An antibody against this site on plastocyanin, from Pseudomonadota, had to cover exposed hydrophobic side chains while also accommodating the charged and polar groups between them. Prolines and aromatic rings lay in loops alongside threonine-rich strands, and the surface also carried arginine and lysine, which are costly to bury without a partner.

Target sequence: MTPVFSTLVRAASLVLGSTGLLFAFADAALADDSRTFTVVNGTSLPIRQIIVSPHDQSQWGPNLLRVPLLQPGQSHTVTVPPSFTDCNQDIKVAFEGIDAQPVWEYLNICNLRRIKLQYDAMSGVPLASYDE

Starting Fv: VH: QVQLQQSGAELARPGASVKLSCKASGYTFTDYFISWVKQRTGQGLEWIGENYPGTGDAYHNEKFRGKATLTADKSSSTAYVQLSSLTSEDSAVYFCARLDYYYPQTYWGQGTLVTVSA VL: DVLMTQTPLSLPVSLGDQASISCRSSQSLVDINGNTYLEWYLQKPGQSPKLLIYKVSNRASGVPDRFSGSGSGTDFTLKISRVEAEDLGVYYCFQYTFVPPTFGGGTKLEIK

Co-folded model of the target and the binder:
């Protein structure tokens, strides 16, 4: 029997005051699904595919949606397998009705809980708001 | 070792509901989707939908919206499909499965036979 | 929905024969990145389906090398080079490039 350290999803202590303290404690209370996050379609267009790749590697995986279309304002659980060792990922979407495939870059999916994707088809600029 | 153990056969009357269970073991239940697949006797396979026990989210094939309700109980590591307003078209074997779209590791329950007869 | 059409519906063989099963999709199964998510399953009587081939041509763990998959776009083939008794059953193709994922109607491999 191996020694048991509860490998915690440590709430990353971004302690500015170096409480140095104990937010770096083993955080045995967190359920570990660090490769799972919620995507919110914050765009005005239905999304038909959501795929991820390690940052700047263009090694895109299969569609992560489990519905044909993610409508504006809808949310969807996204799960990326634990064998993806790179935490920094890019998200690409395909829309229904237009050919643009915008990319949101450099997202730490190991800590990401929720991301709202924003995209103005007229300006072509992808934006996001997110929680970690 | 990953195992999915399904509940026993069901005999029901038209108009009733049944709730089928799928108990998972050998992995972290909350980290994977559980899929449900219908197979009518002598016919092919249909994907009913799947749910993610970690969040409770469920995603359905439109053909089964309103017919099938997918849930999970994290404390017992058990996924459920409830079939409502049963008709003879619902007589089938129902499988739960952990289908991994990234990697070639799929795990299937043994199936549960549902028979709907007057 | 993507329709998956298998031929033949029934394939009688003698043991040791080569067998070939076709699966055609109603639209290309190539995703926005050029990947094709097409699988083959075998279901023996009274059993659950078992994965044989993933991503068109890759054998799943423990699958004998007499099984091979090929194809692209809308046209896919599973071949069995030397049929053994344990290979008998119903074969299904399955796509998950598009939602909902869909199965073919099945091909029954059976003894002449």

All structures and effects on binding described here were computed, and none was measured. Antibody residues are marked HC (heavy chain) or LC (light chain), and all others belong to the target. Numbering is sequential along each chain. Each mutant was built from and compared with the working design, the best Fv up to that point.

## Mutant 1: LC N33Y + LC V99M

LC N33, in CDR-L1, lay against target W60 and hydrogen-bonded to K92, while LC V99, in CDR-L3, contacted R66, V67 and P68. Enlarging both caused a large predicted loss, and the starting Fv was kept. No reliable binding pose emerged. Crowding was a plausible cause, but neither mutation could be singled out.

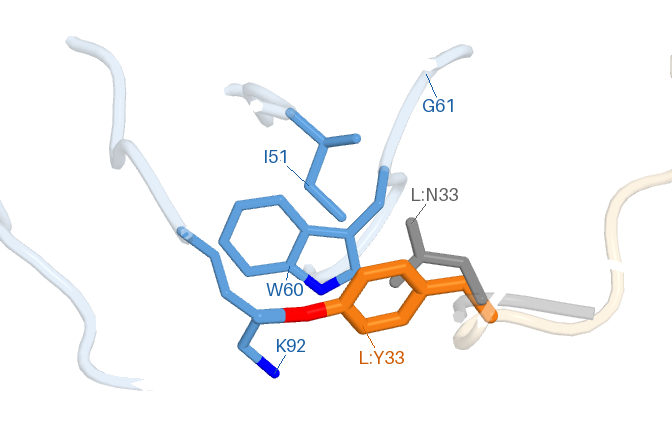
LC N33Y, with the old side chain in gray, the new one in orange, and target I51, W60, G61 and K92 in blue. Throughout, dashed lines are the polar contacts of just the one model drawn; the text counts only contacts that most of the models share.

## Mutant 2: HC Y101F + LC D31W

HC Y101, in CDR-H3, rested on target R66, and LC D31, in CDR-L1, grazed Q49 and G61. The pair severely underperformed in silico and was dropped. Without a dependable pose, the effect of removing a hydroxyl could not be separated from that of replacing a small acid with an indole.

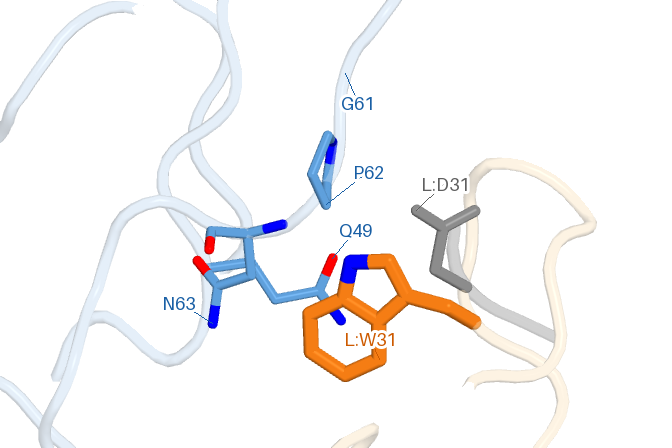
LC D31W beside target Q49, G61, P62 and N63.

## Mutant 3: HC Y102W + LC N35H

HC Y102, in CDR-H3, covered a hydrophobic patch formed by target P62, L64, P81 and F84, whereas LC N35, in CDR-L1, only brushed W60. The mutant outperformed the starting Fv in silico and became the working design.

HC W102 kept the patch and also reached G61, while LC H35 remained marginal. Nearby, LC D31 gained a hydrogen bond to Q49, and LC N33 switched its hydrogen bond from K92 to the G61 backbone. The larger ring probably covered the patch better, although neither mutation was tested alone.

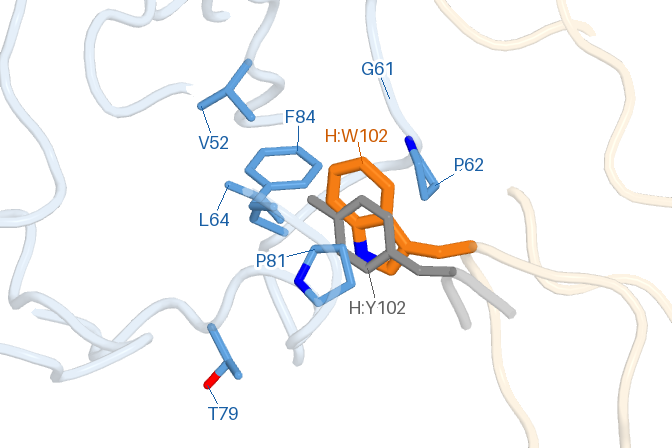
HC Y102W among target G61, P62, L64, P81 and F84.

## Mutant 4: HC D31Y

HC D31, in CDR-H1, sat against target P82. Tyrosine was predicted to be tolerated, with no clear gain, and was not adopted. It contacted the same proline, so the ring apparently found nothing further to engage in this setting.

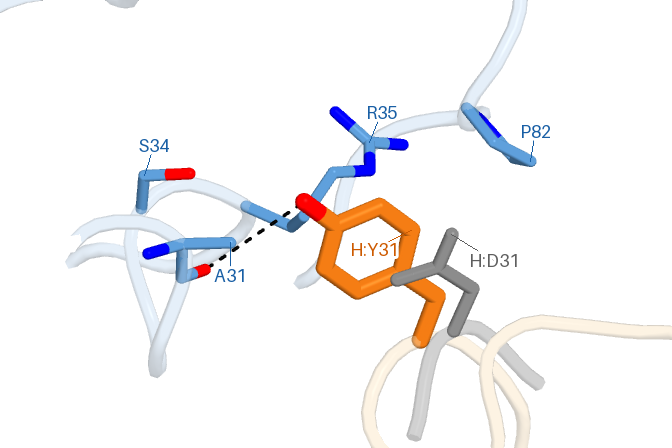
HC D31Y near target S34, R35 and P82.

## Mutant 5: LC D31W

LC D31 now hydrogen-bonded to target Q49. Tryptophan alone was predicted to be severely damaging, and the aspartate stayed. The complex could not be modelled with confidence, suggesting that a bulky ring fitted poorly at this polar spot. This mutation may also have been enough to explain mutant 2.

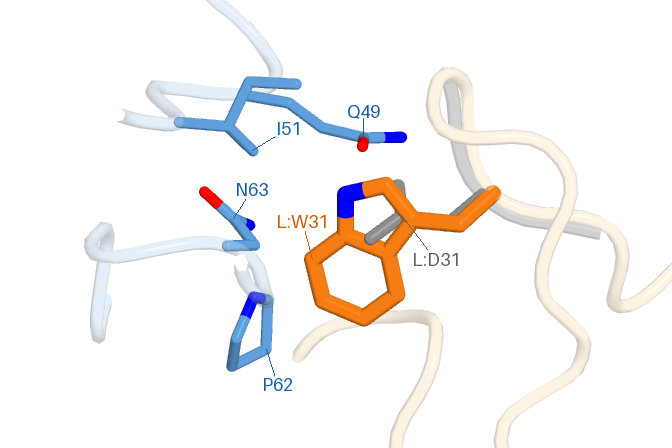
LC D31W laid onto the working design's pose, with target Q49, I51, P62 and N63.

## Mutant 6: HC D57K + LC N33R

HC D57, in CDR-H2, made only slight contact with target T77 at this stage, and LC N33 engaged W60 and the G61 backbone. The two basic replacements brought a large predicted loss and were discarded. No trustworthy pose was obtained. An arginine near K92 might have been repelled, though the charge reversal at HC 57 could also have contributed.

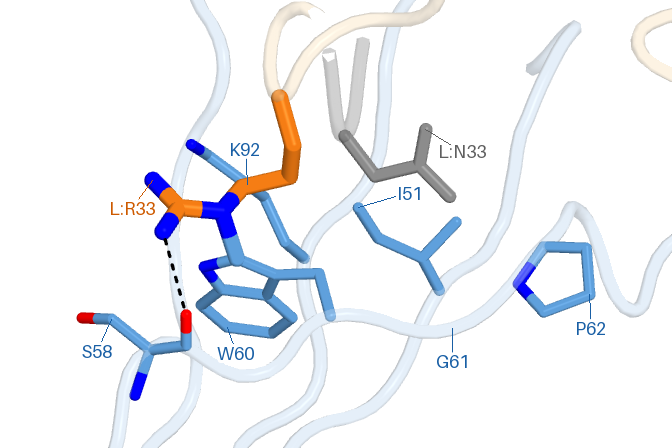
LC N33R near target I51, W60, G61 and K92.

## Mutant 7: HC Y103F + LC V99Q

HC Y103, in CDR-H3, touched target P81 and hydrogen-bonded to S83, while LC V99 lay along R66, V67 and P68. The mutant roughly matched the working design in silico and was not carried forward. HC F103 kept P81 but lacked the bond to S83, LC Q99 retained the valine's contacts, and LC D31 lost its bond to Q49. Neither hydrogen bond appeared essential, unless opposing effects had cancelled.

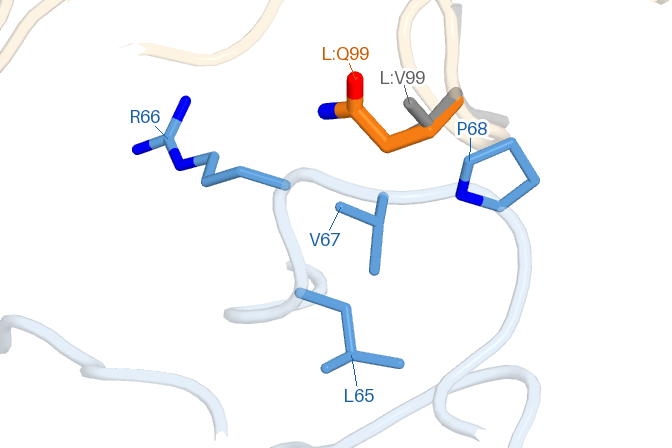
LC V99Q alongside target L65, R66, V67 and P68.

## Mutant 8: HC T55S

HC T55, in CDR-H2, leaned on target T36. Serine underperformed in silico, so threonine was retained. The smaller side chain scarcely reached T36, which suggested that the threonine methyl group supplied useful packing.

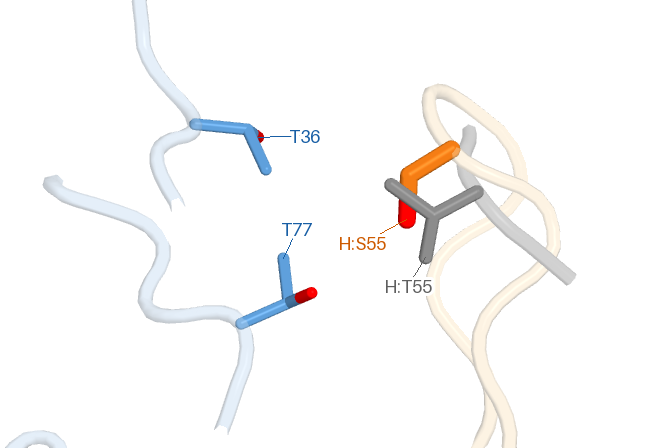
HC T55S with target T36 and T77.

## Mutant 9: HC D57E + LC T97A

HC D57 skimmed target T77, and LC T97, in CDR-L3, had no persistent target contact. The combination was predicted to be damaging and was set aside. HC E57 packed against T77 and hydrogen-bonded to it, LC A97 still had no steady partner, and HC Y103 lost contact with P81. The added bond may have been outweighed by that loss or by altered support for CDR-L3.

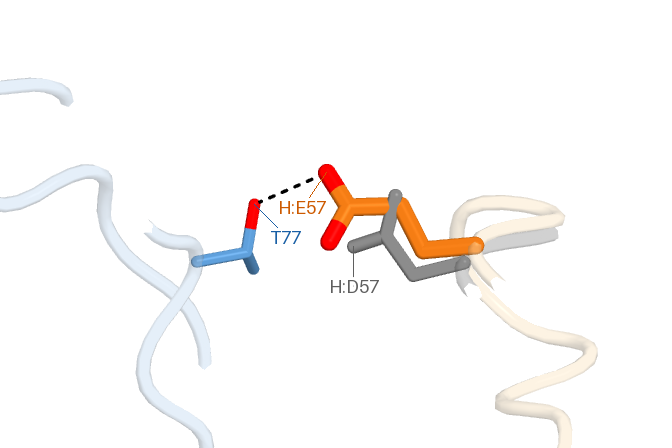
HC D57E next to target T77.

## Mutant 10: LC N33E

LC N33 contacted target W60 and hydrogen-bonded to the G61 backbone. Glutamate produced a predicted gain and entered the working design.

LC E33 formed a salt bridge with K92 and packed against I51, W60 and K92. LC H35 gained a hydrogen bond to the W60 backbone, while LC D31 lost its bond to Q49 and HC Y103 its contact with P81. Glutamate probably offered both the reach and the charge to pair with the lysine, consistent with the predicted losses of the mutants carrying tyrosine or arginine here.

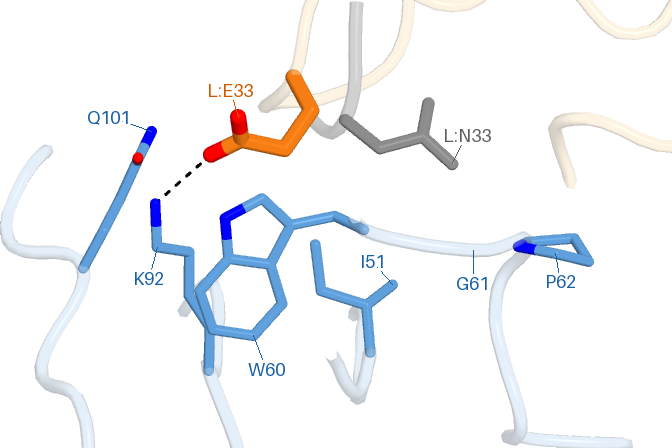
LC N33E among target I51, W60, G61 and K92.

## Mutant 11: HC D31Y + HC Y103L

HC D31 now formed a salt bridge with target R35 as well as touching P82, and HC Y103 contacted and hydrogen-bonded to S83. The pair was predicted to be advantageous, and both mutations were kept.

HC Y31 spread across target D33, R35 and P82 and hydrogen-bonded to D33. HC L103 still packed against S83, and HC Y52 gained a hydrogen bond to the S34 backbone. Broader coverage may have repaid the lost salt bridge. Because HC D31Y had been neutral in mutant 4, however, the gain could have depended on the leucine or on the intervening LC N33E.

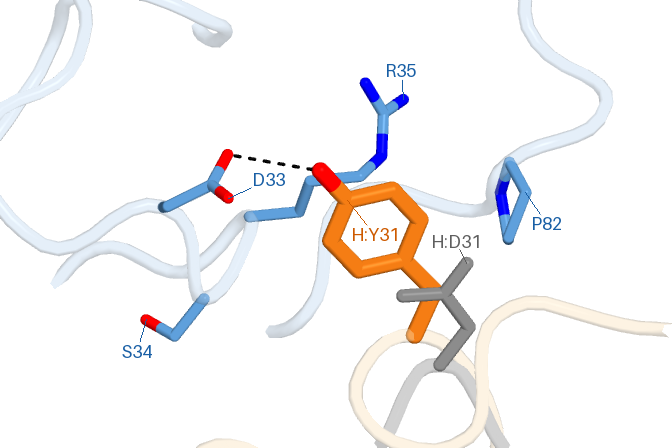
HC D31Y with target D33, S34, R35 and P82.

## Mutant 12: HC Y31L + HC Y59F

HC Y31 engaged target D33, R35 and P82, while HC Y59, in CDR-H2, lay over R66, V67 and H76. Replacing both led to a predicted loss, and the tyrosines remained. HC F59 preserved its contacts, but HC L31 gave up R35 and the hydrogen bond to D33. HC F33 also lost T79, and HC Y52 lost T36 and its bond to S34. This pattern pointed to HC 31 without isolating it.

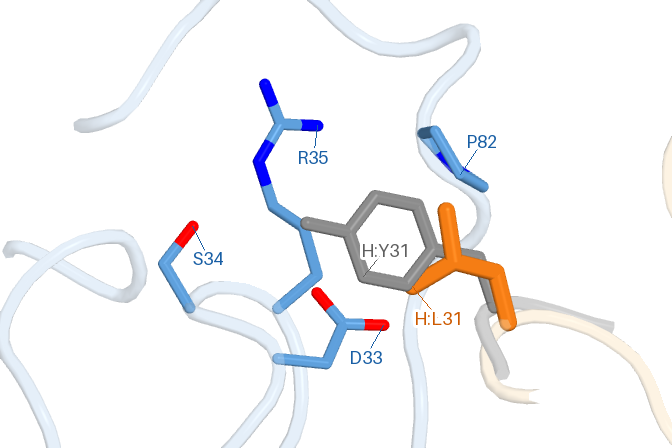
HC Y31L beside target D33, S34, R35 and P82.

## Mutant 13: HC T30Y + HC F33H

In CDR-H1, HC T30 lightly touched target S34, and HC F33 packed against R66 and T79. This mutant underperformed in silico and was rejected. HC Y30 only grazed D33, while HC H33 hydrogen-bonded to R66 but left T79. HC Y31 also lost D33, and HC Y52 its bond to S34. The new polar contact apparently did not compensate for the disturbance around it.

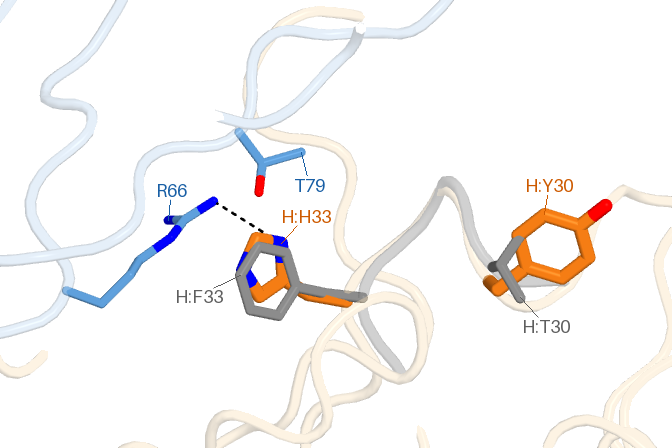
HC T30Y + HC F33H with target R66 and T79.

## Mutant 14: LC T97H

LC T97 had no stable partner on the target. Histidine was predicted to be damaging and was not retained. It made only a glancing contact with Q49, while HC Y31 lost target D33 and HC F33 lost T79. These changes on the other chain suggested an indirect effect, perhaps a shift in how the Fv sat.

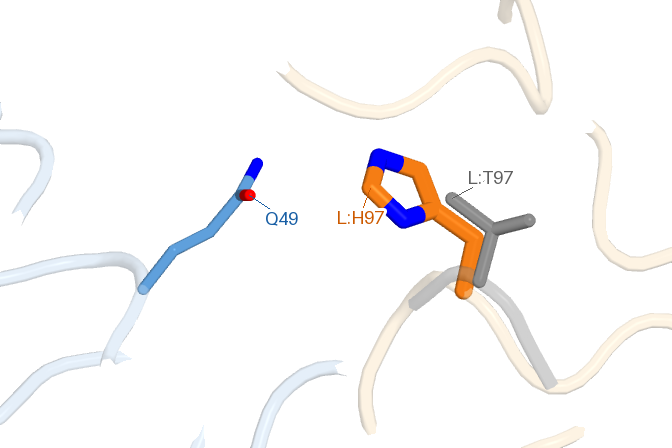
LC T97H near target Q49.

## Mutant 15: HC F33I + LC Y37F

HC F33 spanned target R66 and T79, and LC Y37, in CDR-L1, rested on P62. The result was a predicted loss, leaving the working design unchanged. LC F37 kept P62, but HC I33 held only T79. CDR-H2 gained contacts with T77, while the hydrogen bonds to target D33 and S34 and the packing of HC Y52 on T36 disappeared. Phenylalanine may have been better suited to spanning R66 and T79, although the missing LC hydroxyl could also have mattered.

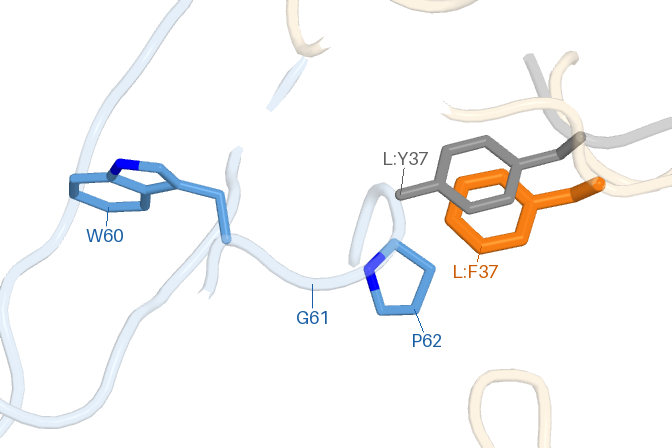
LC Y37F beside target W60, G61 and P62.

## Mutant 16: HC Y31N + HC E50S

HC Y31 covered target D33, R35 and P82, and HC E50, in CDR-H2, formed a salt bridge with R66. The mutant underperformed by a wide margin in silico and was discarded. No reliable pose remained to inspect. Removing the countercharge for R66, which was flanked by antibody rings, was a likely cause, but loss of the tyrosine may have added to it.

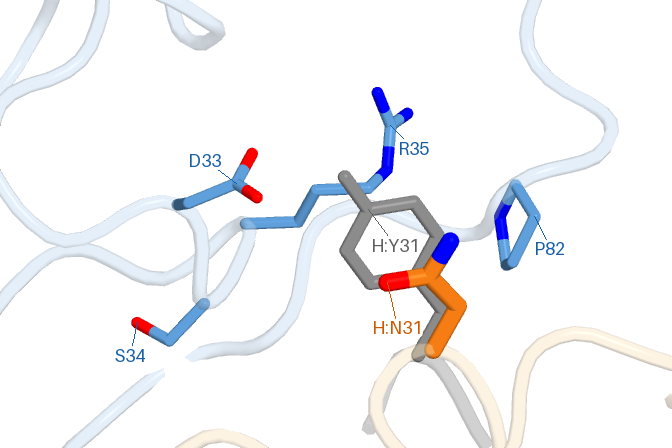
HC Y31N laid onto the working design's pose, with target D33, S34, R35 and P82.

## The resulting design and the target's preferences

The best design was mutant 11, which carried HC D31Y + HC Y102W + HC Y103L + LC N33E + LC N35H. It far outperformed the starting Fv in silico, and its interface was modelled with confidence.

Final Fv: VH: QVQLQQSGAELARPGASVKLSCKASGYTFTYYFISWVKQRTGQGLEWIGENYPGTGDAYHNEKFRGKATLTADKSSSTAYVQLSSLTSEDSAVYFCARLDYWLPQTYWGQGTLVTVSA VL: DVLMTQTPLSLPVSLGDQASISCRSSQSLVDIEGHTYLEWYLQKPGQSPKLLIYKVSNRASGVPDRFSGSGSGTDFTLKISRVEAEDLGVYYCFQYTFVPPTFGGGTKLEIK

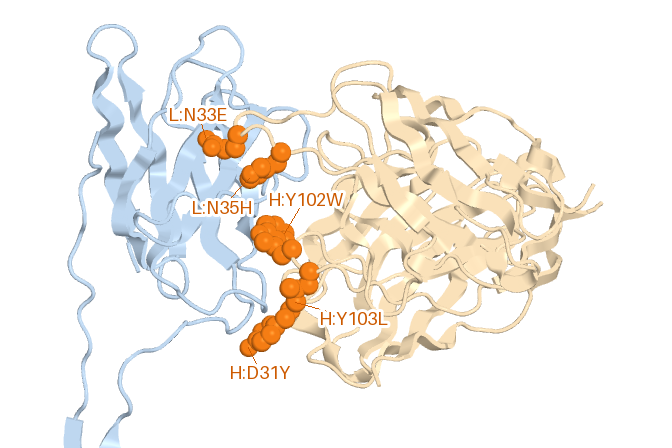
The final complex, with the target in pale blue, the Fv in pale orange, and side chains that differ from the start as orange spheres.

The predictions favored acidic partners for two basic target residues, with glutamate at LC 33 for K92 and, on less direct evidence, at HC 50 for R66. They also favored designs with broad aromatic coverage: tryptophan at HC 102 over P62, L64, P81 and F84, rings at HC 33 and HC 59 around R66, and tyrosine at HC 31 reaching target D33. HC Y52 and the methyl-bearing HC T55 covered T36, LC I32 packed around I51, and LC H35 bonded to the W60 backbone. HC 103 did not appear to need a hydroxyl.

The predictions disfavored tryptophan at LC 31, serine at HC 55 and histidine at LC 97, where the original threonine had no steady target contact. Paired mutations also argued against an aromatic or basic residue at LC 33, against replacing HC F33, and against leaving target R66 without its acid.